# Fitting a helical minibinder to a DUF2793 domain

The site on this DUF2793 domain-containing protein posed a mixed chemical problem. Tryptophan, methionine and isoleucine side chains lay among arginines, so a binder had to cover a nonpolar surface while accommodating the positive charges around it.

Target sequence: MERIQTLRNLKELLQANFEDNEAVLAQCGQTRLVQLKAYLLEANHSVGEIGCPSGSWSRLDATGWYINRGGQSPGTFFLDATRKRVWILYTILDATEADSITDDWVRRVKGLDRCWLSRSHLLHYDGKEAWQQRGLGLKFSDGLAPDEEAGRFSLKAWYGATEKVPGLAEVLDAAKESFAIYSACWQKFREGSVALGVEWYSSGKATVNRAVDIDEVMLSISDVANRYEDALTEATGLRDDSLGAFELNFTQNIDLDAFSRTVAMGRGRMNLWLIETETEPDFRRFRGVDLHTWDRVLLDLGPDYAYLTVPGRGCVNAAPRIATIQGEDNAGRTSIYFDGVEIFG

Starting sequence of the 92-residue minibinder: DEELEMQLYTAIIVLVHAAQYVYDELFEILEEYIDSDEIFEKLEETDEMDNVERFDLGEEVFDVAREDLSEEEIEEMYEELKELGLKLIDKI

Here is the predicted structure of the unmutated complex.
């Protein structure tokens, strides 16, 4: 693999990859053909301070793009850091390896988080010309449900045109109302055939399962990244202008004791360490640390709501992180408000 | 009790990571449970460590402390660290 030195070179490589070209992958030092993946990341520091998940970053000729050099998987990670707060990590590495490397990177690095995609973000393409939803993933873990022995649920559905199957739209709508959406699969059509297929996950991961044009892929992924960055900017501004809190509203009651135990252990995807300072049958008050940024947070928690305060220079990304994880662990929807304004919606 | 051990582990990780804000109080608590000059020397240098080094030190502190603690001592140490955690939260 010689000389990916510019964004144009990178796009040419990725474009050839869509054409199923093992010879191109061999030239780039890759041992097998894999789907392009993207991870939306929330960054609180510069590229230099955050570092690289494998090896070191080498800047591409274009501003704000990088490729990894050296390390265990050289030349397989490509960073779009052209946005201040939301980066896109692209990779052609195998999914198991890519997920593992990215998970370790986010866990180890202060100031790096995922973009936790709301229902609205997962459904970003709804109503846009030529886009059709073709899949839905629902997941429930009973970790925060009031009955911890209630069970587990997972449904992944793939489907065609819903208007041609009696009752299908009603089934899908009922499922979306009852459960957190874990993933959504979208296809963009051109002249009757699929031009782009992408599956988005609540963790900010996208898998490109079909494509014909790398520019269209990057634009479609960037649209979601831009929307998330706009939400981060709005939330930060509201927090900076007011003494209020983010109000999280849950459609299903949660087990307050299970939540308290989870955040006292500082483990799992919530990545918070909270100390319970007030205990009532239907209320908990916490003070603690957001472990992604090591900043102070305050949390008031009831059975179907939370008030999250992110003081000072803290990162507001804790709000969508709690909302997404609670929804998945309690089979419900969570909405986020600040002063009556819905955010991350 | 696995939950209590995990709570102690996490409290140690957080307080060691941010030792610069609560060093005197953290030192007083830890010296009741840990007999290692090497660890205390490292704790004085945490503001010069990166995040990985601080995390590794926190794990070392937990491993050394856990080796000699009874279940009663785990609970006592956790309660002391939790109270110190409230002070840390006010300083960060």
């Amino acid at each position: 693999m010689e000389r990916i030195q510019t964004l144009r070179n990178l796009k040419e490589l990725l474009q050839a990859n869509f054409e199923d070209n093992e010879a191109v992958l061999a030239q780039c030092g890759q041992t097998r053909l894999v789907q392009l993946k993207a991870y939306l990341l929330e960054a609180n520091h510069s590229v230099g301070e955050i570092g690289c998940p494998s090896g070191s970053w080498s800047r591409l000729d274009a501003t704000g793009w990088y490729i990894n050099r050296g390390g265990q998987s050289p030349g397989t990670f490509f960073l779009d850091a052209t946005r201040k707060r939301v980066w896109i990590l692209y990779t052609i590495l195998d999914a198991t390896e890519a997920d593992s490397i990215t998970d370790d990177w986010v866990r180890r690095v202060k100031g790096l988080d995922r973009c936790w995609l709301s229902r609205s973000h997962l459904l970003h393409y709804d109503g846009k010309e030529a886009w059709q939803q073709r899949g839905l993933g629902l997941k429930f873990s009973d970790g925060l449900a009031p009955d911890e022995e209630a069970g587990r649920f997972s449904l992944k559905a793939w489907y065609g045109a819903t208007e041609k199957v009696p009752g299908l739209a009603e089934v899908l709508d009922a499922a979306k109302e009852s459960f957190a959406i874990y993933s959504a699969c979208w296809q963009k059509f051109r002249e009757g055939s699929v031009a782009l297929g992408v599956e988005w996950y609540s963790s900010g991961k996208a898998t490109v399962n079909r494509a014909v044009d790398i520019d269209e892929v990057m634009l479609s992924i960037s649209d979601v990244a831009n929307r998330y960055e706009d939400a981060l900017t709005e939330a930060t501004g509201l927090r900076d202008d007011s003494l209020g809190a983010f109000e999280l509203n849950f459609t299903q009651n949660i087990d307050l004791d299970a939540f308290s135990r989870t955040v006292a252990m500082g483990r799992g995807r919530m990545n918070l360490w909270l100390i319970e300072t007030e205990t009532e049958p239907d209320f908990r008050r916490f003070r603690g640390v957001d472990l992604h940024t090591w900043d102070r947070v305050l949390l008031d928690l009831g059975p179907d709501y939370a008030y999250l305060t992110v003081p000072g220079r803290g990162c507001v990304n804790a709000a969508p992180r709690i909302a997404t994880i609670q929804g998945e662990d309690n089979a419900g929807r969570t909405s986020i408000y600040f002063d009556g304004v819905e955010i991350f919606g | 009790d696995e939950e209590l051990e995990m709570q102690l582990y996490t409290a140690i990780i957080v307080l060691v990571h941010a030792a610069q804000y609560v060093y005197d109080e953290l030192f007083e608590i830890l010296e009741e449970y840990i007999d290692s000059d090497e660890i205390f020397e490292k704790l004085e240098e945490t503001d010069e460590m990166d995040n990985v080094e601080r995390f590794d030190l926190g794990e070392e502190v937990f491993d050394v402390a856990r080796e000699d603690l009874s279940e009663e001592e785990i609970e006592e140490m956790y309660e002391e660290l939790k109270e110190l955690g409230l002070k840390l939260i006010d300083k960060i």

All structures and binding effects described here, however reasonable, were computed rather than measured.

In the starting model, binder helix 1 ran across the target's Met265, Arg267, Trp273 and Trp294, while helix 4 met Ile275, Arg287 and Arg296 on the target's strands. Each mutant was compared with its parent, the best design at that point. All edits were in the binder, and residues numbered above 100 belong to the target.

## 1. Position 11

Changing alanine 11 to glutamine caused a large predicted loss. Ala11, in helix 1, had rested against the target's Trp273, and the mutant could not be placed reliably on the target. The space beside the indole ring probably suited a methyl group better than a long side chain.

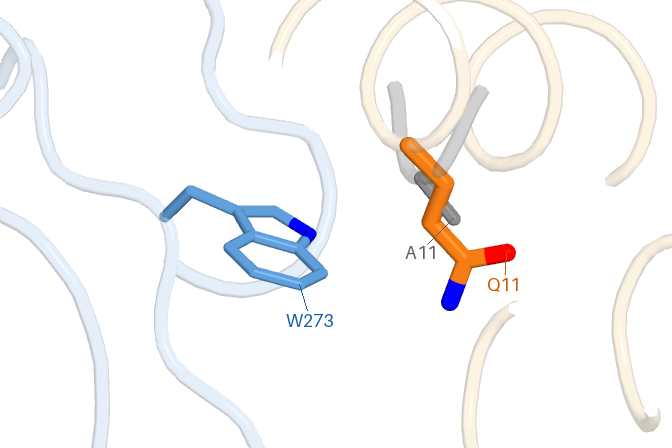
Alanine 11 to glutamine beside Trp273, with the old side chain gray, the new one orange and the target residue blue. These views use one predicted model apiece and draw its polar contacts as dashes; the discussion ignores those that don't recur across predictions.

## 2. Positions 7 and 86

Glutamine 7 to arginine, combined with leucine 86 to alanine, was strongly disfavored by the calculation. Gln7 had lain against the target's Ala264 and Met265, and Leu86 against Ile275, but the mutant had no dependable binding arrangement. Either added positive charge near target arginines or lost nonpolar bulk could have been responsible.

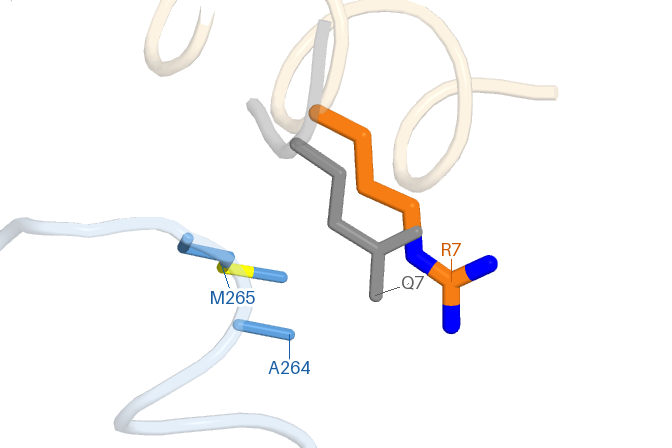
Glutamine 7 to arginine, with target Ala264 and Met265.

## 3. Position 9

Tyrosine 9 to alanine left predicted binding essentially unchanged, and the parent was kept. The ring's contact with target Arg267 disappeared, as did the binder's Glu3 salt bridge and some packing by Gln7 and Ala11. The tyrosine appeared dispensable, although the contacts did not explain why these losses cost so little.

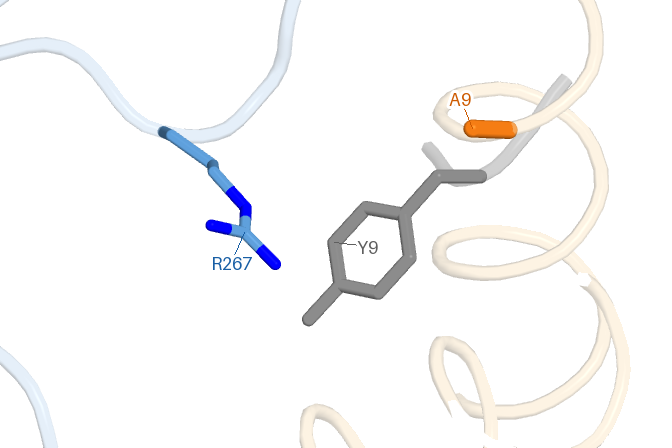
Tyrosine 9 to alanine, with target Arg267.

## 4. Positions 3 and 82

Predicted affinity was lower with glutamate 3 to serine and lysine 82 to glutamine. Glu3 had formed a salt bridge with target Arg261 and touched Met265, whereas serine only grazed Arg261. Gln82 maintained contact with Ile275, and binder Phe55 newly met Arg108. The missing charge pair was a likely cause, though the edits were not separated.

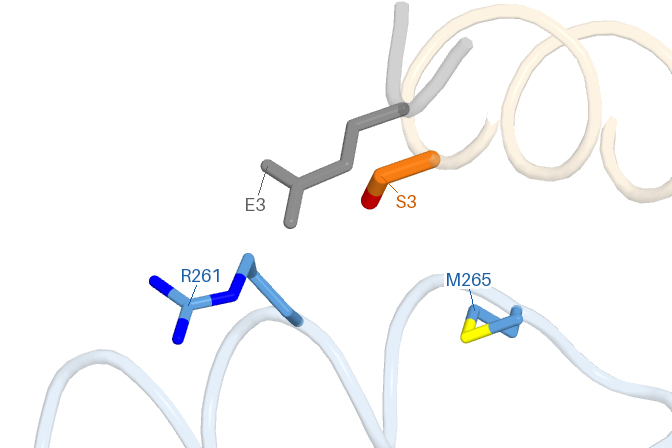
Glutamate 3 to serine, with target Arg261 and Met265.

## 5. Position 32

Glutamate 32 to lysine gave a predicted gain, and this mutant became the parent. Neither side chain at this helix 1 position made lasting contact with the target, so the interface did not explain the benefit of reversing the charge.

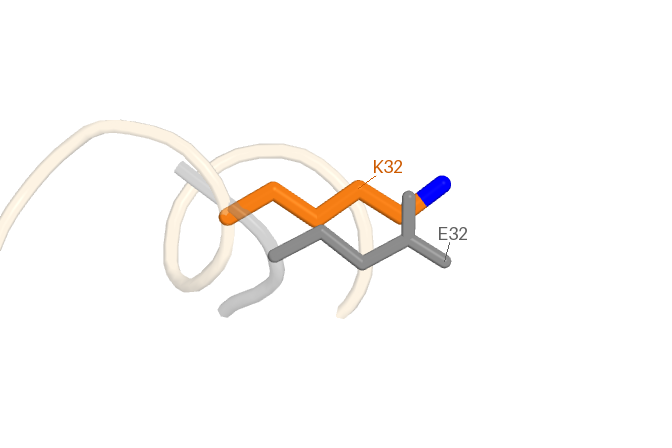
Glutamate 32 to lysine, with no target residue near enough to draw.

## 6. Positions 9 and 13

With tyrosine 9 to phenylalanine and isoleucine 13 to phenylalanine, predicted binding was greatly reduced. Phe9 reached target Arg267, which Tyr9 did not consistently do in this parent, but Phe13 lost the isoleucine's faint contact with Trp294. Binder Gln7 also parted from Met265, and Asn51 from Lys110, suggesting that the pair disturbed how the binder sat.

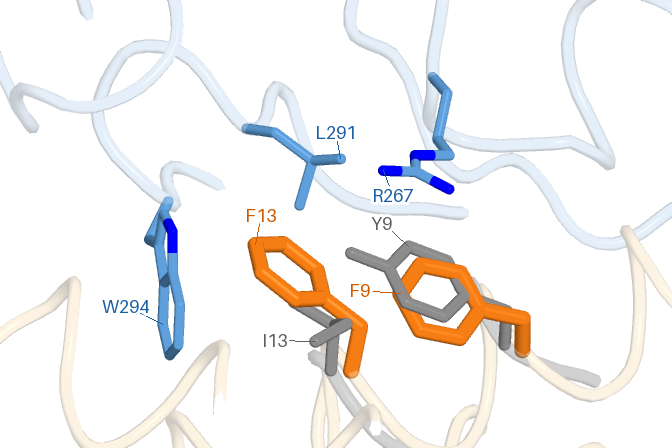
Tyrosine 9 and isoleucine 13 each changed to phenylalanine, with target Arg267, Leu291 and Trp294.

## 7. Position 6

The methionine 6 to glutamine mutant was expected to be a weaker binder. Glutamine preserved the contacts with target Met265 and Arg267 and added a hydrogen bond to the Met265 backbone. That bond may not have repaid the cost of stripping water from an amide where a nonpolar side chain had been.

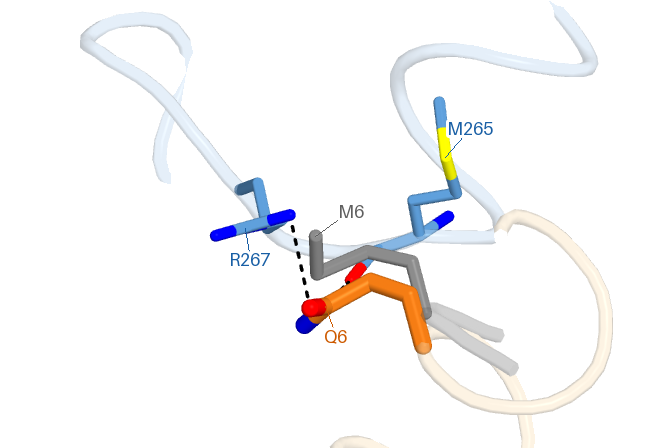
Methionine 6 to glutamine, with target Met265 and Arg267.

## 8. Positions 13 and 51

Isoleucine 13 to tyrosine and asparagine 51 to aspartate were together favored by the calculation, and both joined Lys32 in the new parent. Tyr13 lay against target Trp294, which isoleucine had only brushed, while Asp51 in helix 3 made less contact with Lys110 than asparagine had. Aromatic packing may have helped, as may negative charge near a basic surface, but neither edit was tested alone.

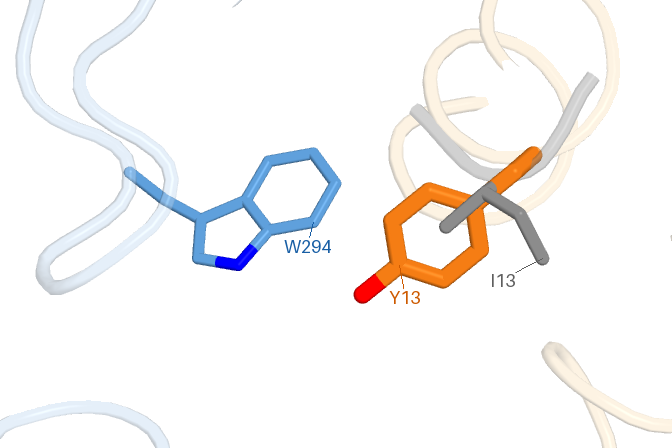
Isoleucine 13 to tyrosine, with target Trp294.

## 9. Positions 3 and 6

Pairing glutamate 3 to isoleucine with methionine 6 to glutamine produced a predicted loss. Ile3 still touched target Met265 but could not form the salt bridge to Arg261. Gln6 again bonded to the Met265 backbone, this time losing contact with Arg267. The new bond apparently did not offset what was given up.

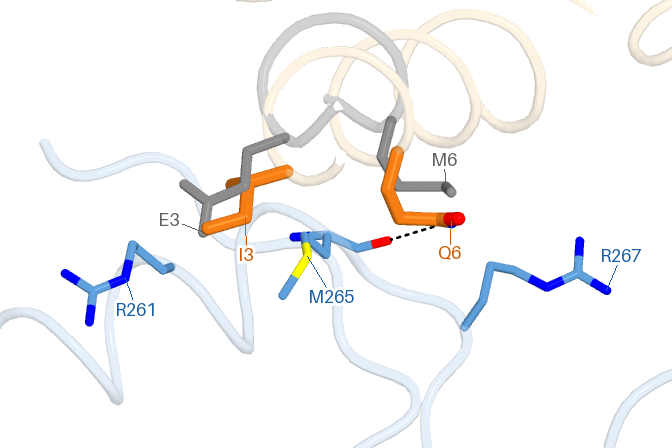
Methionine 6 to glutamine and glutamate 3 to isoleucine, with target Arg261, Met265 and Arg267.

## 10. Positions 17 and 89

After histidine 17 to glutamate and isoleucine 89 to asparagine, predicted affinity was much lower. His17 had met target Trp294, and Ile89 had covered Arg287, Gly288 and Arg296. The binder now sat differently, with Glu17 against Met265 and hydrogen-bonded to Trp273, and Asn89 bonded to Asn271. One or both original residues probably helped hold the parent's orientation.

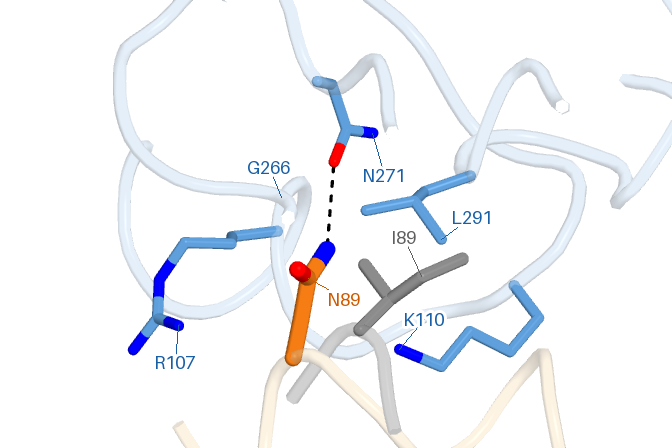
Isoleucine 89 to asparagine, with the old binder overlaid on the new pose and target Arg107, Lys110, Gly266, Asn271 and Leu291.

## 11. Position 3

On its own, glutamate 3 to isoleucine reduced predicted binding. Contact with target Met265 survived, but the salt bridge to Arg261 did not. This isolated edit supported the inference that charge mattered here, in agreement with the earlier serine and isoleucine double mutants.

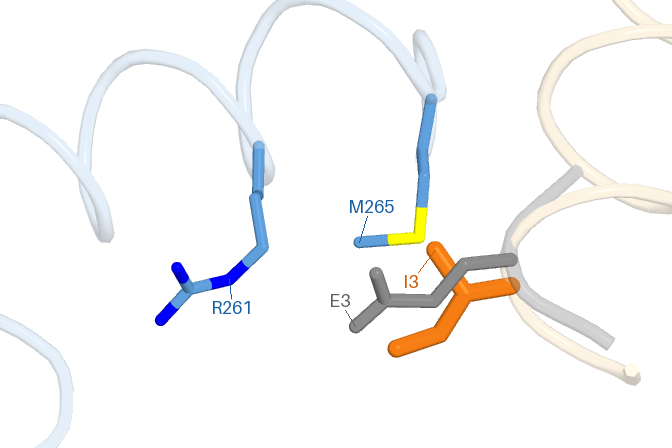
Glutamate 3 to isoleucine, with target Arg261 and Met265.

## 12. Position 10

Threonine 10 to aspartate was disfavored by the calculation. Threonine had hydrogen-bonded to the target's Met265 backbone while touching Met265 and Trp273. Aspartate bonded instead to the backbone of Gly266 and Arg267 and left Trp273. Binder Glu3, Met6 and Gln7 each lost some packing, although Ile92 reached Val289. Threonine's combination of hydroxyl and methyl groups seemed to suit this partly nonpolar spot better than a carboxylate.

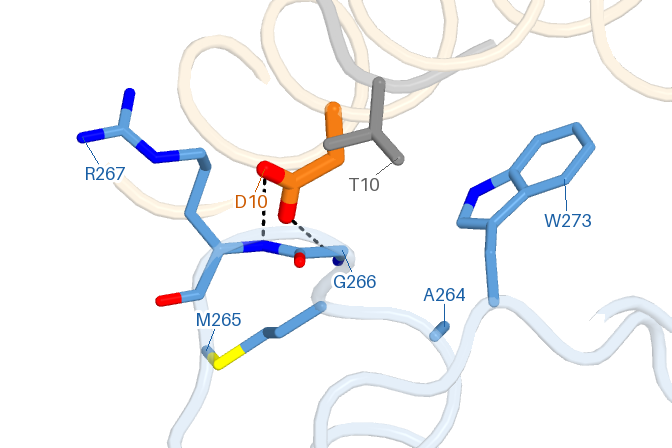
Threonine 10 to aspartate, with target Ala264, Met265, Gly266, Arg267 and Trp273.

## 13. Position 14

Valine 14 to threonine lowered predicted affinity. Both residues lay against the target's Trp273 and Trp294, and binder Phe55 gained contact with Arg108. Because valine and threonine have nearly the same shape, the penalty probably came from placing a hydroxyl in nonpolar surroundings.

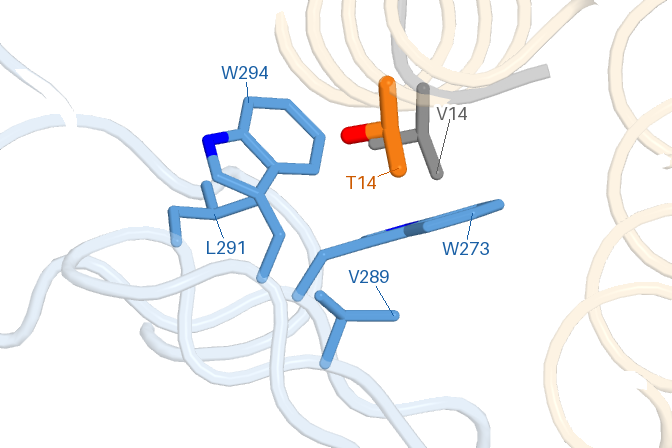
Valine 14 to threonine, with target Trp273, Val289, Leu291 and Trp294.

## 14. Position 86

With leucine 86 to valine, the mutant was expected to be a far weaker binder. Leu86 had extended from helix 4 to target Ile275, and without it no trustworthy complex emerged. Valine is also nonpolar, so its shorter reach or its poorer fit within a helix was the likely difficulty.

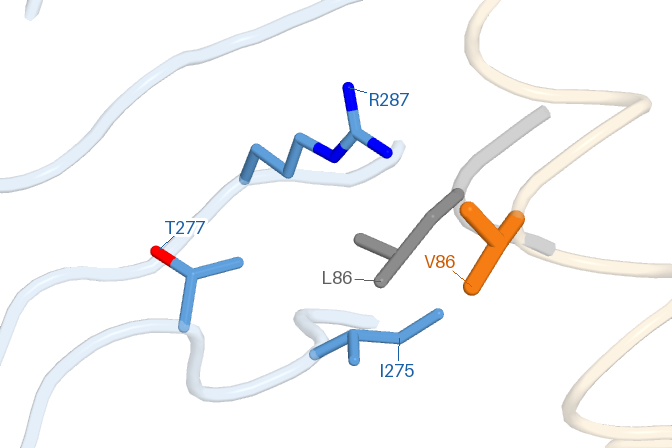
Leucine 86 to valine, with target Ile275, Thr277 and Arg287.

## 15. Position 20

For glutamine 20 to asparagine, predicted binding was about the same, and the edit was not retained. Neither amide engaged the target persistently, consistent with this helix 1 position lying outside the interface.

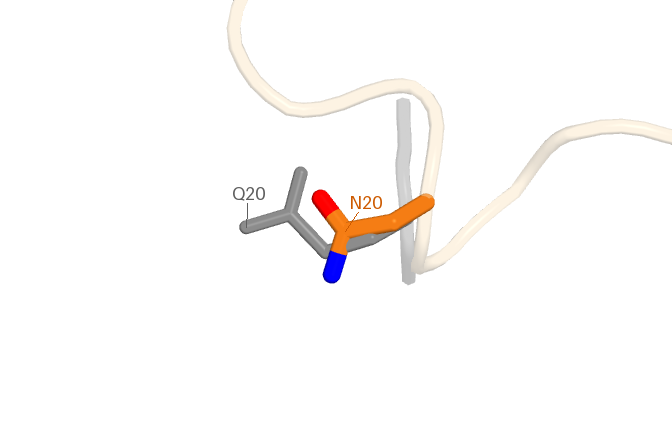
Glutamine 20 to asparagine, with no target residue close enough to show.

## 16. Positions 11 and 14

Alanine 11 to methionine with valine 14 to alanine brought a large predicted loss. Both positions still touched target Trp273, and Ala14 still met Trp294, but contacts around helix 4 changed. Binder Ile89 shifted onto Trp273 and Ile275, it and Ile92 left Arg296, and Asp90 gained a backbone hydrogen bond with Arg296. Moving bulk from position 14 to 11 may have spoiled the fit, though neither edit could be blamed individually.

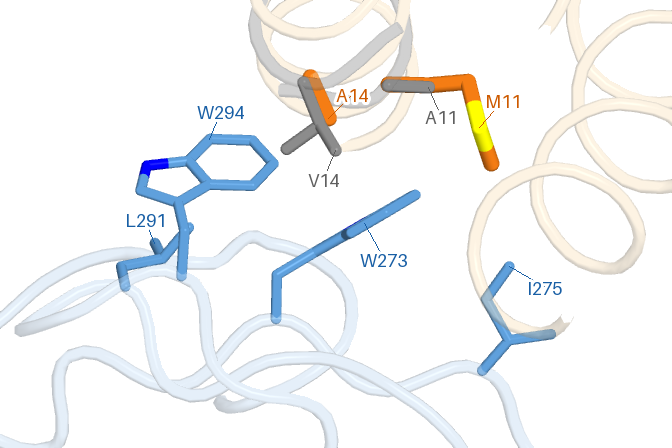
Valine 14 to alanine and alanine 11 to methionine, with target Trp273, Ile275, Leu291 and Trp294.

## The resulting design and the target's preferences

The best design was mutant 8, which carried glutamate 32 to lysine, isoleucine 13 to tyrosine and asparagine 51 to aspartate. Its predicted binding was greatly improved over the start, and its interface was modelled with confidence.

Final sequence: DEELEMQLYTAIYVLVHAAQYVYDELFEILEKYIDSDEIFEKLEETDEMDDVERFDLGEEVFDVAREDLSEEEIEEMYEELKELGLKLIDKI

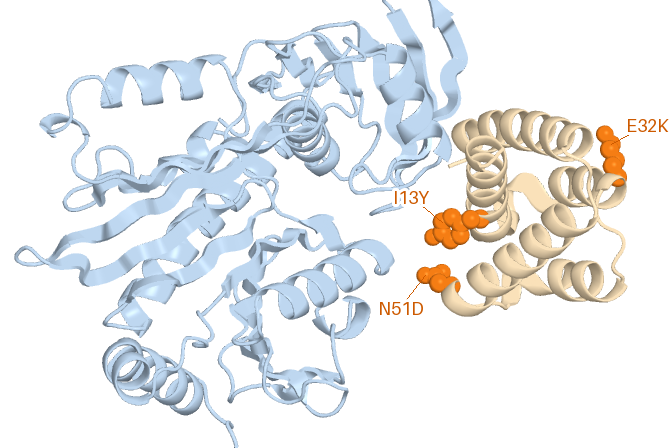
The final complex, with the target pale blue, the binder pale orange and side chains that differ from the start as orange spheres.

The predictions favored a closely fitted nonpolar center. On binder helix 1, this meant a small Ala11 against target Trp273, Val14 against both tryptophans, and Met6 and Thr10 on Met265, with the threonine also bonding to the backbone. On helix 4, it meant Leu86 reaching Ile275. Gln7 beside Ala264, the Tyr13 and His17 rings on Trp294, and Ile89 over Gly288 also belonged to the favored interface, although they were edited only in pairs.

Against the target's arginines, the predictions favored an acidic Glu3 opposite Arg261; the similar bridge from Asp90 to Arg287 went untested. They disfavored longer side chains at position 11, a shorter one at 86, polar replacements at 6 and 14, a carboxylate at 10 and loss of charge at 3. Added hydrogen bonds did not improve predicted binding when they came at the expense of nonpolar fit.